The target is a bacterial rRNA small subunit methyltransferase F RNA-binding PUA-like domain-containing protein.

Target sequence: MNEIEIFLSSLEERFGIQRECFHKYHLFSRSNDIWCVTKEASDVEFKHVIRRGIRIARVFPHSVRPTTNAIQIFGHLVSKNSLELDEKATRLFLAGKTVDVKPLAGITDGFVVAFYKHYALGVGLLKGSKLKSQVPRSRRVLDSKEIVNHRIEN

Starting minibinder: SKRERAREMLRARVRRAAEVLKEQLSEDSLRSYLRKAARNAAKEYGLGDDEADREMEEVLREVLS

Folding the sequences together gives this model.
């Protein structure tokens, strides 16, 4: 089975992001990672640059995990399995922490998209009332005291 | 009320999608997308399909005017 087709079907089934929103992109796969590039950026001149596309998802046998990049581009198109966080939970989520949540009916365990008001924050892994942040370490918000404390303790 | 808050959340989600897609899709394609999105969100908020459709049409009118 085509990995792109699995991705598109899983993304619509889990998150309600319909495949029509990808009409302006070329999608391609490398192993289980899905990449996209705008059709404009794929002209002949870009052939001399090693493929620069953006990784937007990883496909698993029974799930799809969007990347933070995908959420920044397409997150507002999510219509299933998203959670609204308050300000405190948002800070914890962006720091890569696990937060306590009370999901609405209809939201099921697995990958979900977290929102604060109008902002799509990223992907979390939901298990019951626990939301584990999937924000990568390179994208996490750290404060100065936390960084200083780590240096002092080491 | 609880139901009124659910409608507000539904409208916010539909508006976010509409603002992203309105420059990319024809009005008919946009309506089709938003109907599915509104009905998906309505299930999570405990609203019916008819309510979802009505709220979606109001949001679409606002976004396109």
């Amino acid at each position: 089975m085509n990995e792109i087709e699995i991705f598109l079907s899983s993304l619509e089934e889990r998150f309600g992001i319909q495949r029509e929103c990808f009409h302006k992109y070329h999608l391609f796969s490398r192993s289980n990672d899905i990449w996209c590039v705008t059709k404009e950026a794929s002209d002949v001149e870009f052939k001399h640059v090693i493929r620069r596309g953006i990784r937007i998802a990883r496909v698993f046998p029974h799930s799809v995990r969007p990347t933070t990049n995908a959420i920044q581009i397409f997150g507002h198109l999510v219509s299933k399995n998203s959670l609204e966080l308050d300000e405190k939970a948002t800070r914890l989520f962006l720091a890569g922490k696990t937060v306590d949540v009370k999901p609405l009916a209809g939201i099921t365990d697995g990958f979900v998209v977290a929102f604060y008001k109008h902002y799509a924050l990223g992907v979390g892994l939901l298990k019951g009332s626990k939301l584990k942040s999937q924000v990568p370490r390179s994208r996490r918000v750290l404060d100065s005291k936390e960084i200083v404390n780590h240096r002092i303790e080491n | 009320s609880k139901r009124e808050r659910a409608r507000e959340m539904l409208r916010a989600r539909v508006r976010r999608a509409a603002e992203v897609l309105k420059e990319q899709l024809s009005e008919d394609s946009l309506r089709s997308y938003l109907r599915k999105a509104a009905r998906n969100a309505a299930k999570e908020y405990g609203l019916g399909d008819d309510e979802a459709d009505r709220e979606m049409e109001e949001v679409l009118r606002e976004v396109l005017s």

All structures and binding outcomes here are computed predictions, with no experimental support.

## Round 1

Against the target, the Ser29 to Lys variant is predicted to perform on par with the starting design, which remains the current lead. Neither side chain at this site in the binder's second helix makes a lasting target contact, which may explain the tolerance.

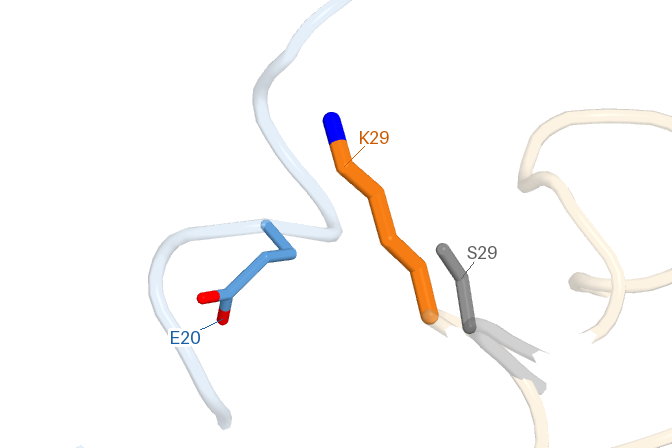
Ser29 to Lys near target Glu20, with the old side chain gray, the new one orange and target residues blue. In every panel, a dashed line is a polar contact in that particular model; the description keeps to bonds found in a majority of the models.

## Round 2

The binder is changed by replacing Glu44 with Asn, with no net effect on predicted binding, and the lead stands. From the second helix, Glu44 rests against target Lys80, Gly106 and Ile107 and hydrogen-bonds to the Asn81 backbone. The shorter Asn only grazes target Ser79 and Leu104, so those contacts appear dispensable here.

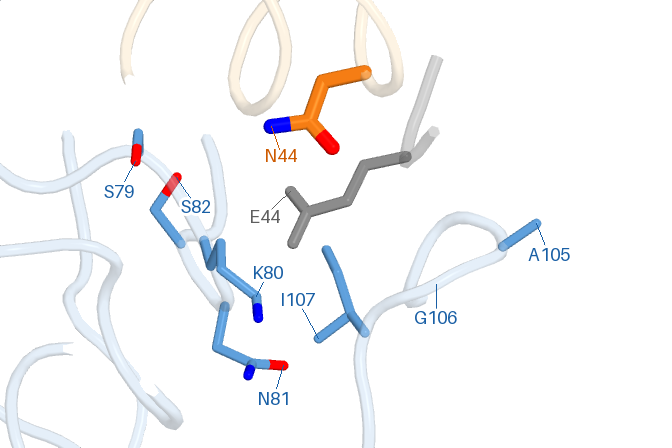
Glu44 to Asn, with target Ser79, Lys80, Asn81 and Ile107.

## Round 3

The Tyr33 to Leu mutant is classed as strongly affinity-reducing in the prediction and is dropped. Tyr33, in the second helix, lies against target Gln18 and hydrogen-bonds with it through both residues' backbones. Leu yields no reliable complex, suggesting that hydrophobicity cannot substitute for the ring and its hydroxyl.

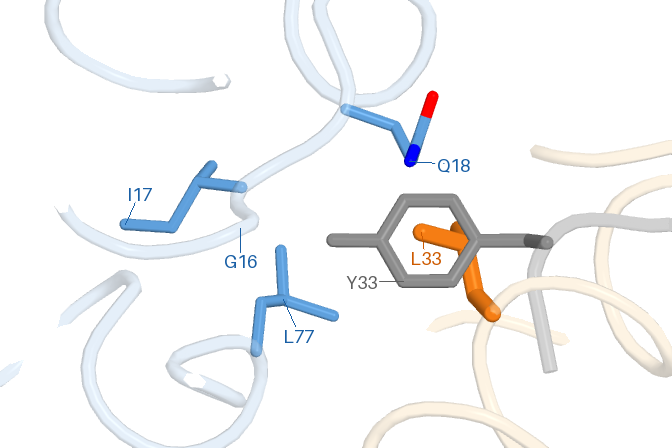
Tyr33 to Leu beside target Ile17, Gln18 and Leu77.

## Round 4

Introducing Tyr in place of binder Ala17 sharply lowers predicted affinity, and the replacement is rejected. Ala17, in the first helix, lightly brushes target His76 and Leu77. The variant cannot be placed with confidence, probably because a large ring does not fit there.

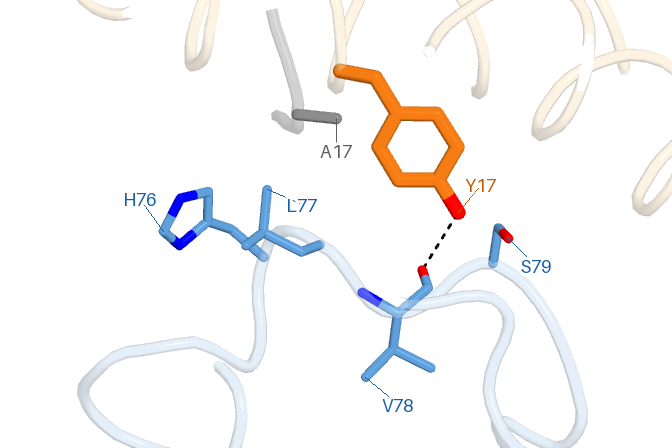
Ala17 to Tyr facing target His76 through Ser79.

## Round 5

Tyr33 to Glu is a large predicted regression from the current lead and is discarded. No dependable binding arrangement emerges. Glu can accept hydrogen bonds, but it lacks the flat surface that Tyr lays against target Gln18, and its charge may be unwelcome near target Glu20.

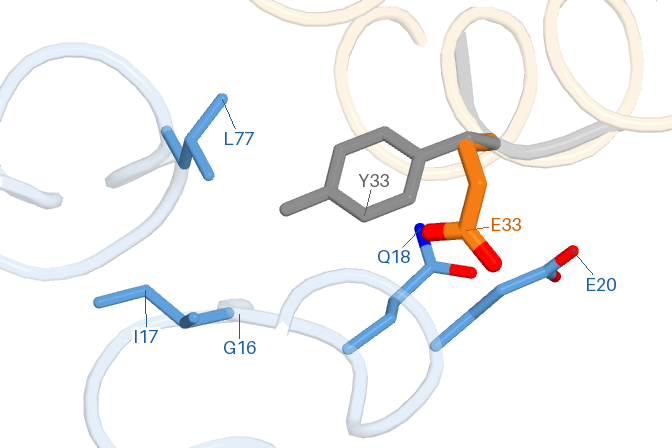
Tyr33 to Glu, overlaid on the earlier pose, with target Gln18 and Glu20.

## Round 6

The Arg16 to Val variant is predicted to perform far worse than the current lead, which is retained. From the first helix, Arg16 contacts target His76 and Phe115, forms a salt bridge with Glu84 and hydrogen-bonds to the Lys117 backbone. Val has neither the reach nor the charge for this, a likely reason its placement is uncertain.

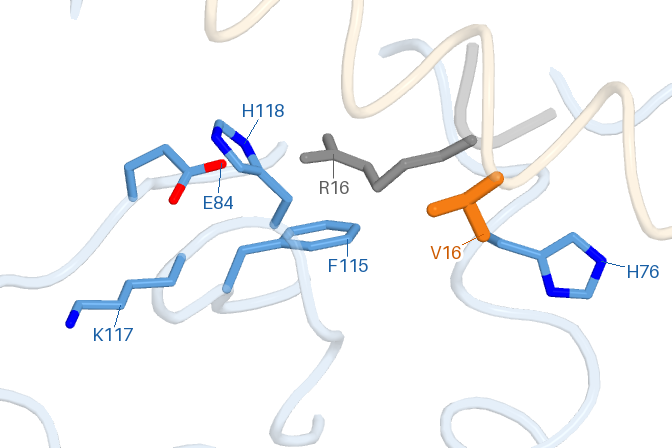
Arg16 to Val among target His76, Glu84, Phe115 and Lys117.

## Round 7

The binder receives Ser29 to Lys together with Tyr33 to Leu. What follows is a severe impairment of predicted binding, and neither is kept. The complex is poorly defined, as with Leu33 alone, so losing the Tyr contacts with target Gln18 is a sufficient explanation.

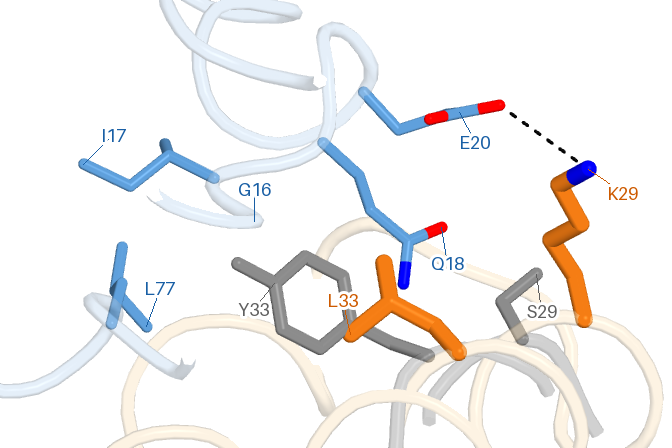
Tyr33 to Leu and Ser29 to Lys, with target Gln18 and Glu20.

## Round 8

The double mutant Leu25 to Phe and Glu44 to Asn is predicted to be strongly affinity-reducing and is set aside. Leu25, in the loop between the binder's helices, only skims target Glu20, and the variant has no trustworthy placement. Asn44 alone is neutral in this lead, so suspicion falls on the bulkier Phe25 or on the pairing.

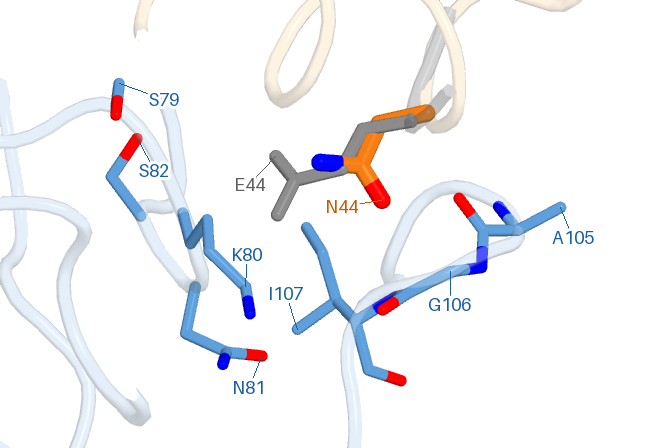
Glu44 to Asn, overlaid on the earlier pose, near target Ser79 through Ser82.

## Round 9

Introducing Val in place of Glu44 greatly lowers expected affinity, leaving the lead unchanged. Val makes only glancing contact with target Ser82 and Leu104, and binder Tyr45 shifts from target Leu104 to Glu84. Unlike Glu or Asn, Val has no hydrogen-bonding side chain and is branched next to the backbone, either of which may matter.

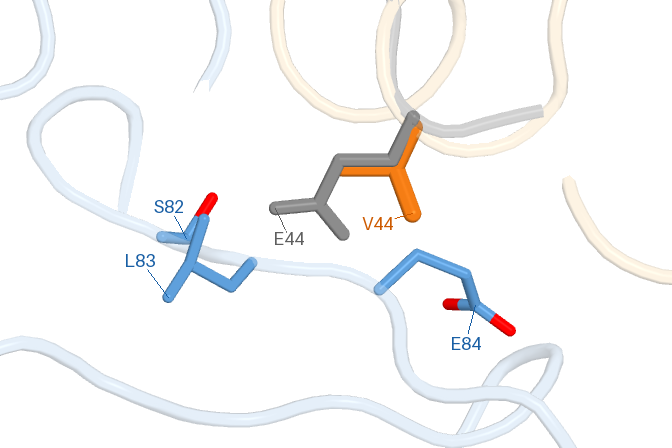
Glu44 to Val, with the old binder overlaid on the new pose, near target Ser82 and Glu84.

## Round 10

Val20 to Phe combined with Tyr33 to Leu marks a steep predicted regression and is not adopted. Val20, in the first helix, touches target Leu77 in the lead, but the variant gives no credible complex. Leu33 does the same alone, so the result says little about Phe20.

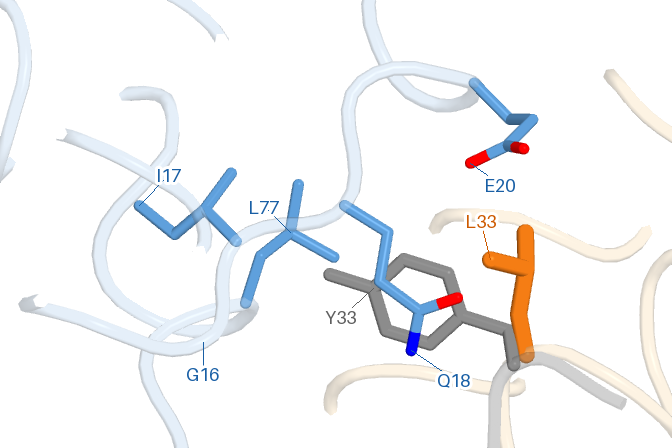
Tyr33 to Leu near target Gln18, Glu20 and Leu77.

## Round 11

The variant carrying only Val20 to Phe is predicted to outperform the current lead and takes its place. Phe keeps the contact with target Leu77 and extends to Phe74, while binder Tyr33 gains contact with target Glu20. The larger ring plausibly covers a hydrophobic patch that Val only partly reaches.

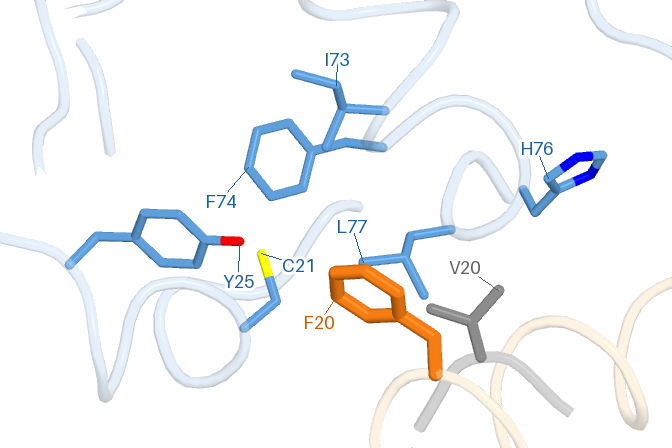
Val20 to Phe against target Phe74, His76 and Leu77.

## Round 12

The Phe20 lead is changed by replacing Glu44 with Asn. Predicted binding is heavily impaired, and Glu stays. Here Glu44 contacts target Lys80 and Ile107 and hydrogen-bonds to Ser82 and the Asn81 backbone, whereas the Asn variant cannot be reliably positioned. The contacts do not clearly explain the contrast with round 2.

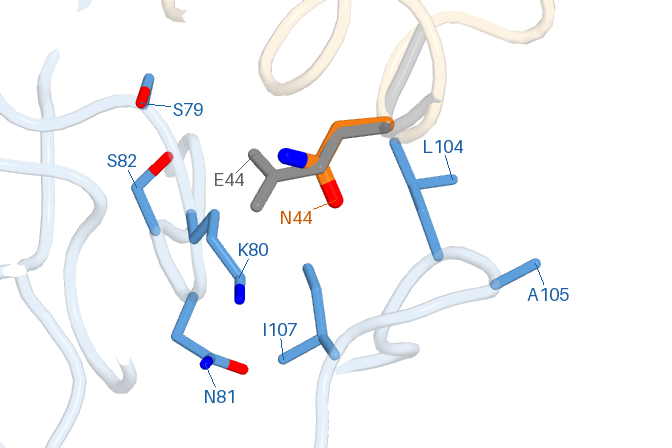
Glu44 to Asn, overlaid on the earlier pose, with target Lys80, Asn81, Ser82 and Ile107.

## Round 13

The Arg13 to Gln mutant is classed as affinity-neutral in the prediction, so Arg remains. At this first-helix position, Gln preserves the hydrogen bond to the target Val78 backbone but gives up contact with Phe115. Binder Arg16 gains a hydrogen bond to target His118. A neutral donor appears adequate at position 13 in this lead.

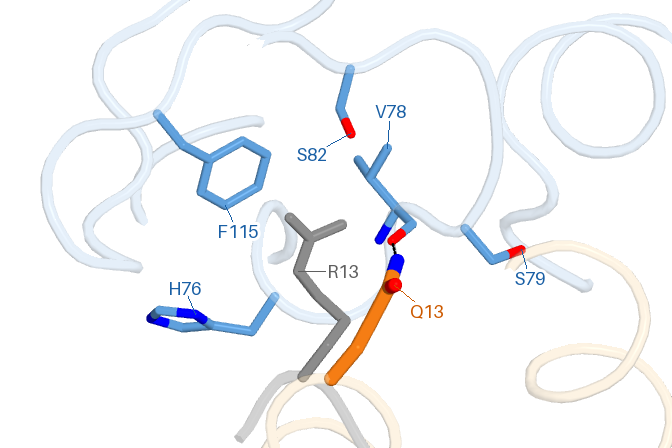
Arg13 to Gln near target Val78 and Phe115.

## Round 14

Introducing Phe in place of Gln24 markedly lowers predicted affinity, and the replacement is abandoned. Gln24, in the binder's loop, leans on target Lys24. With Phe, the binder sits differently, and the new residue meets target Glu87, Thr90, Arg91 and Tyr116. These contacts come with a displaced binder and do not add to the original interface.

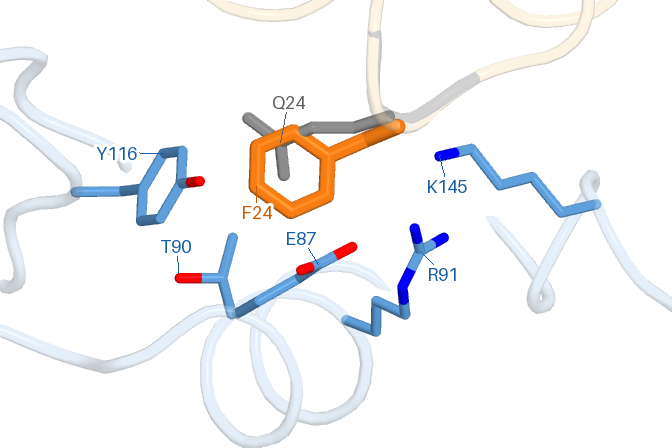
Gln24 to Phe, with the old binder overlaid on the new pose, near target Glu87, Thr90, Arg91 and Tyr116.

## Round 15

Ala37 to Phe is a predicted improvement on the current lead and is carried forward. Ala37, in the second helix, scarcely reaches target Gln18 and Ser79, whereas Phe settles against Leu77 and Ser79, probably filling spare room. Elsewhere, binder Met9 displaces Arg16 as a contact for target His118, and binder Glu44 loses contact with target Lys80.

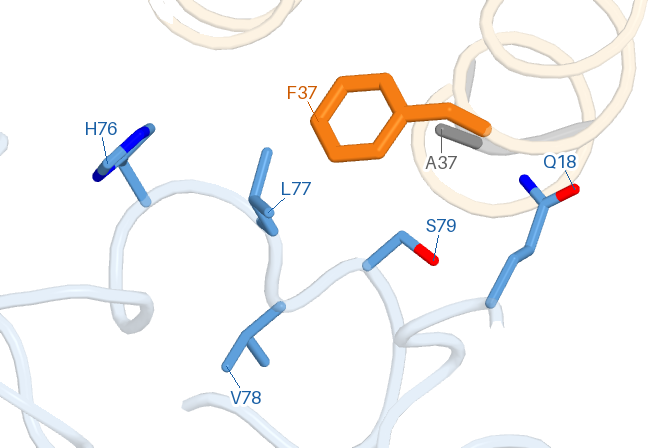
Ala37 to Phe beside target Gln18, Leu77 and Ser79.

## Round 16

The variant with Met9 to Thr and Glu44 to Asn is predicted to perform better than the current lead and succeeds it. In the first helix, Thr9 largely withdraws from target His118, which Met contacted. Asn44 preserves Glu's hydrogen bond to target Ser82. Binder Arg13 gains contacts with target Phe115 and His118 and a hydrogen bond to the His76 backbone. The smaller Thr may make room for Arg13, but neither replacement is tested alone in this lead, so the gain belongs to the pair.

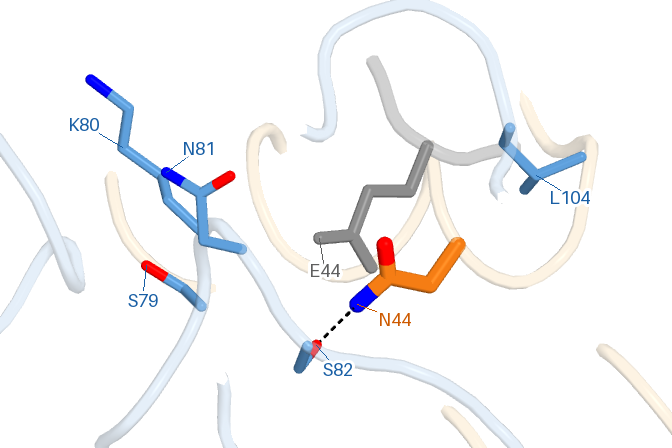
Glu44 to Asn, with target Ser79 through Ser82 and Leu104.

## Round 17

The binder is changed by replacing Tyr33 with His. Predicted binding is impaired, and Tyr is retained. His still touches target Gln18 and Glu20 and hydrogen-bonds to Glu20, but loses the Gln18 hydrogen bonds and the Cys21 contact. Binder Lys36 also loses its salt bridge to target Glu12, and binder Arg13 its bond to the target His76 backbone. A smaller polar ring seems only a partial substitute.

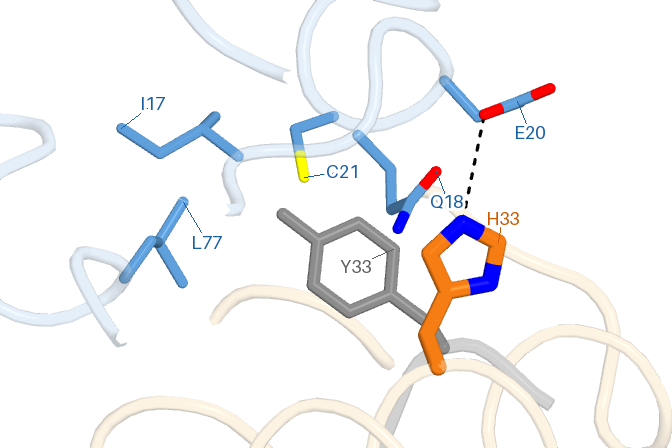
Tyr33 to His among target Gln18, Glu20 and Cys21.

## Round 18

The double mutant Arg13 to Val and Leu25 to Val is predicted to be strongly affinity-reducing and is rejected. Val13 forfeits the hydrogen bonds to the target His76 and Val78 backbones and the Phe115 contact, and hardly reaches His118. Val25 leaves target Glu20, and binder Tyr45 loses its hold on target Glu84. Losing the donor at position 13 is a plausible cause, though it is not isolated.

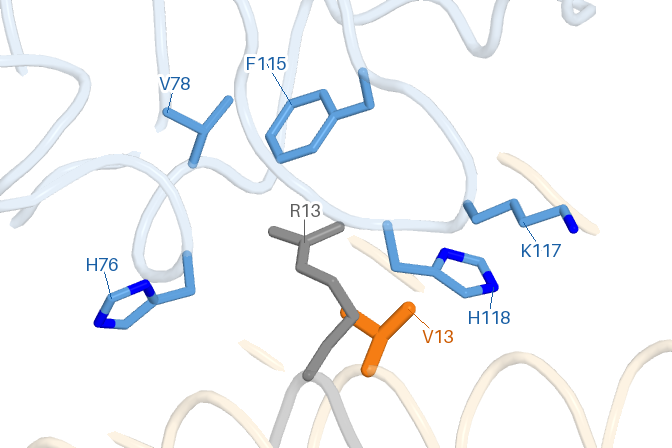
Arg13 to Val near target His76, Val78, Phe115 and His118.

## Round 19

Introducing Arg13 to Tyr along with Ala17 to Met drastically lowers predicted affinity, and the lead holds. No well-defined complex results. Tyr may be unable to reproduce Arg's bonds to the target backbone, and Met may crowd target His76 and Leu77, as inferred for Tyr17. Their effects cannot be separated.

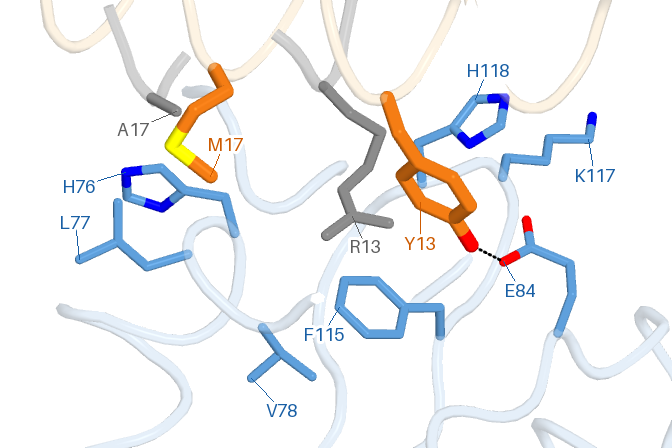
Arg13 to Tyr and Ala17 to Met, with target His76, Leu77, Val78 and Phe115.

## The final design

The best design is the lead from round 16, carrying Met9 to Thr, Val20 to Phe, Ala37 to Phe and Glu44 to Asn. It is predicted to bind far better than the starting design, through a confidently modelled interface.

Final sequence: SKRERARETLRARVRRAAEFLKEQLSEDSLRSYLRKFARNAAKNYGLGDDEADREMEEVLREVLS

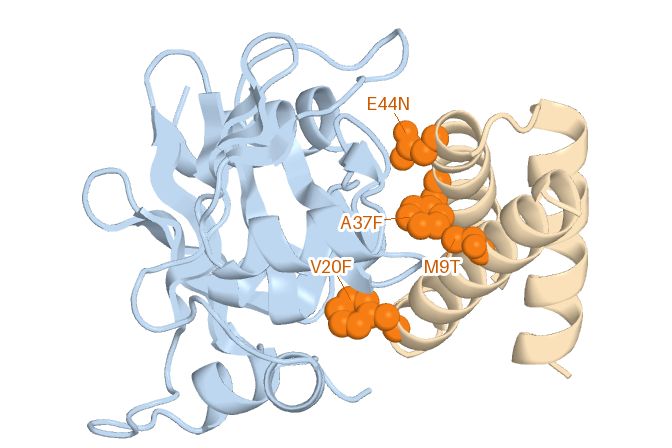
The final complex, with the target pale blue, the binder pale orange and the changed side chains as orange spheres.

## What the target wants from a binder

The predictions favor aromatic coverage around target Leu77 from both binder helices: Phe20 also reaches target Phe74 and His76, and Phe37 reaches Ser79. Beside them, binder position 33 is best served by Tyr, which hydrogen-bonds with target Gln18 and contacts Glu20 and Cys21. His is weaker in the models, and Leu and Glu much weaker.

Long polar side chains are favored on the first helix, with Arg16 against target His76 and His118 and a donor at position 13 for the target Val78 backbone. Arg fills that role, and Gln matches it in the one lead tested. On the second helix, binder Lys36, Asn40, Asn44 and Tyr45 make polar contacts with target Glu12, Ser79, Ser82 and Glu84, respectively. Position 44 appears to need a polar residue, but the merit of Asn over Glu depends on the rest of the binder.

The predictions argue against bulk at binder position 17, Val at 16 or 44, and Phe at loop position 24. Replacements of Leu25, and Val or Tyr at 13, occur only in unfavorable pairs and so warrant caution on weaker evidence.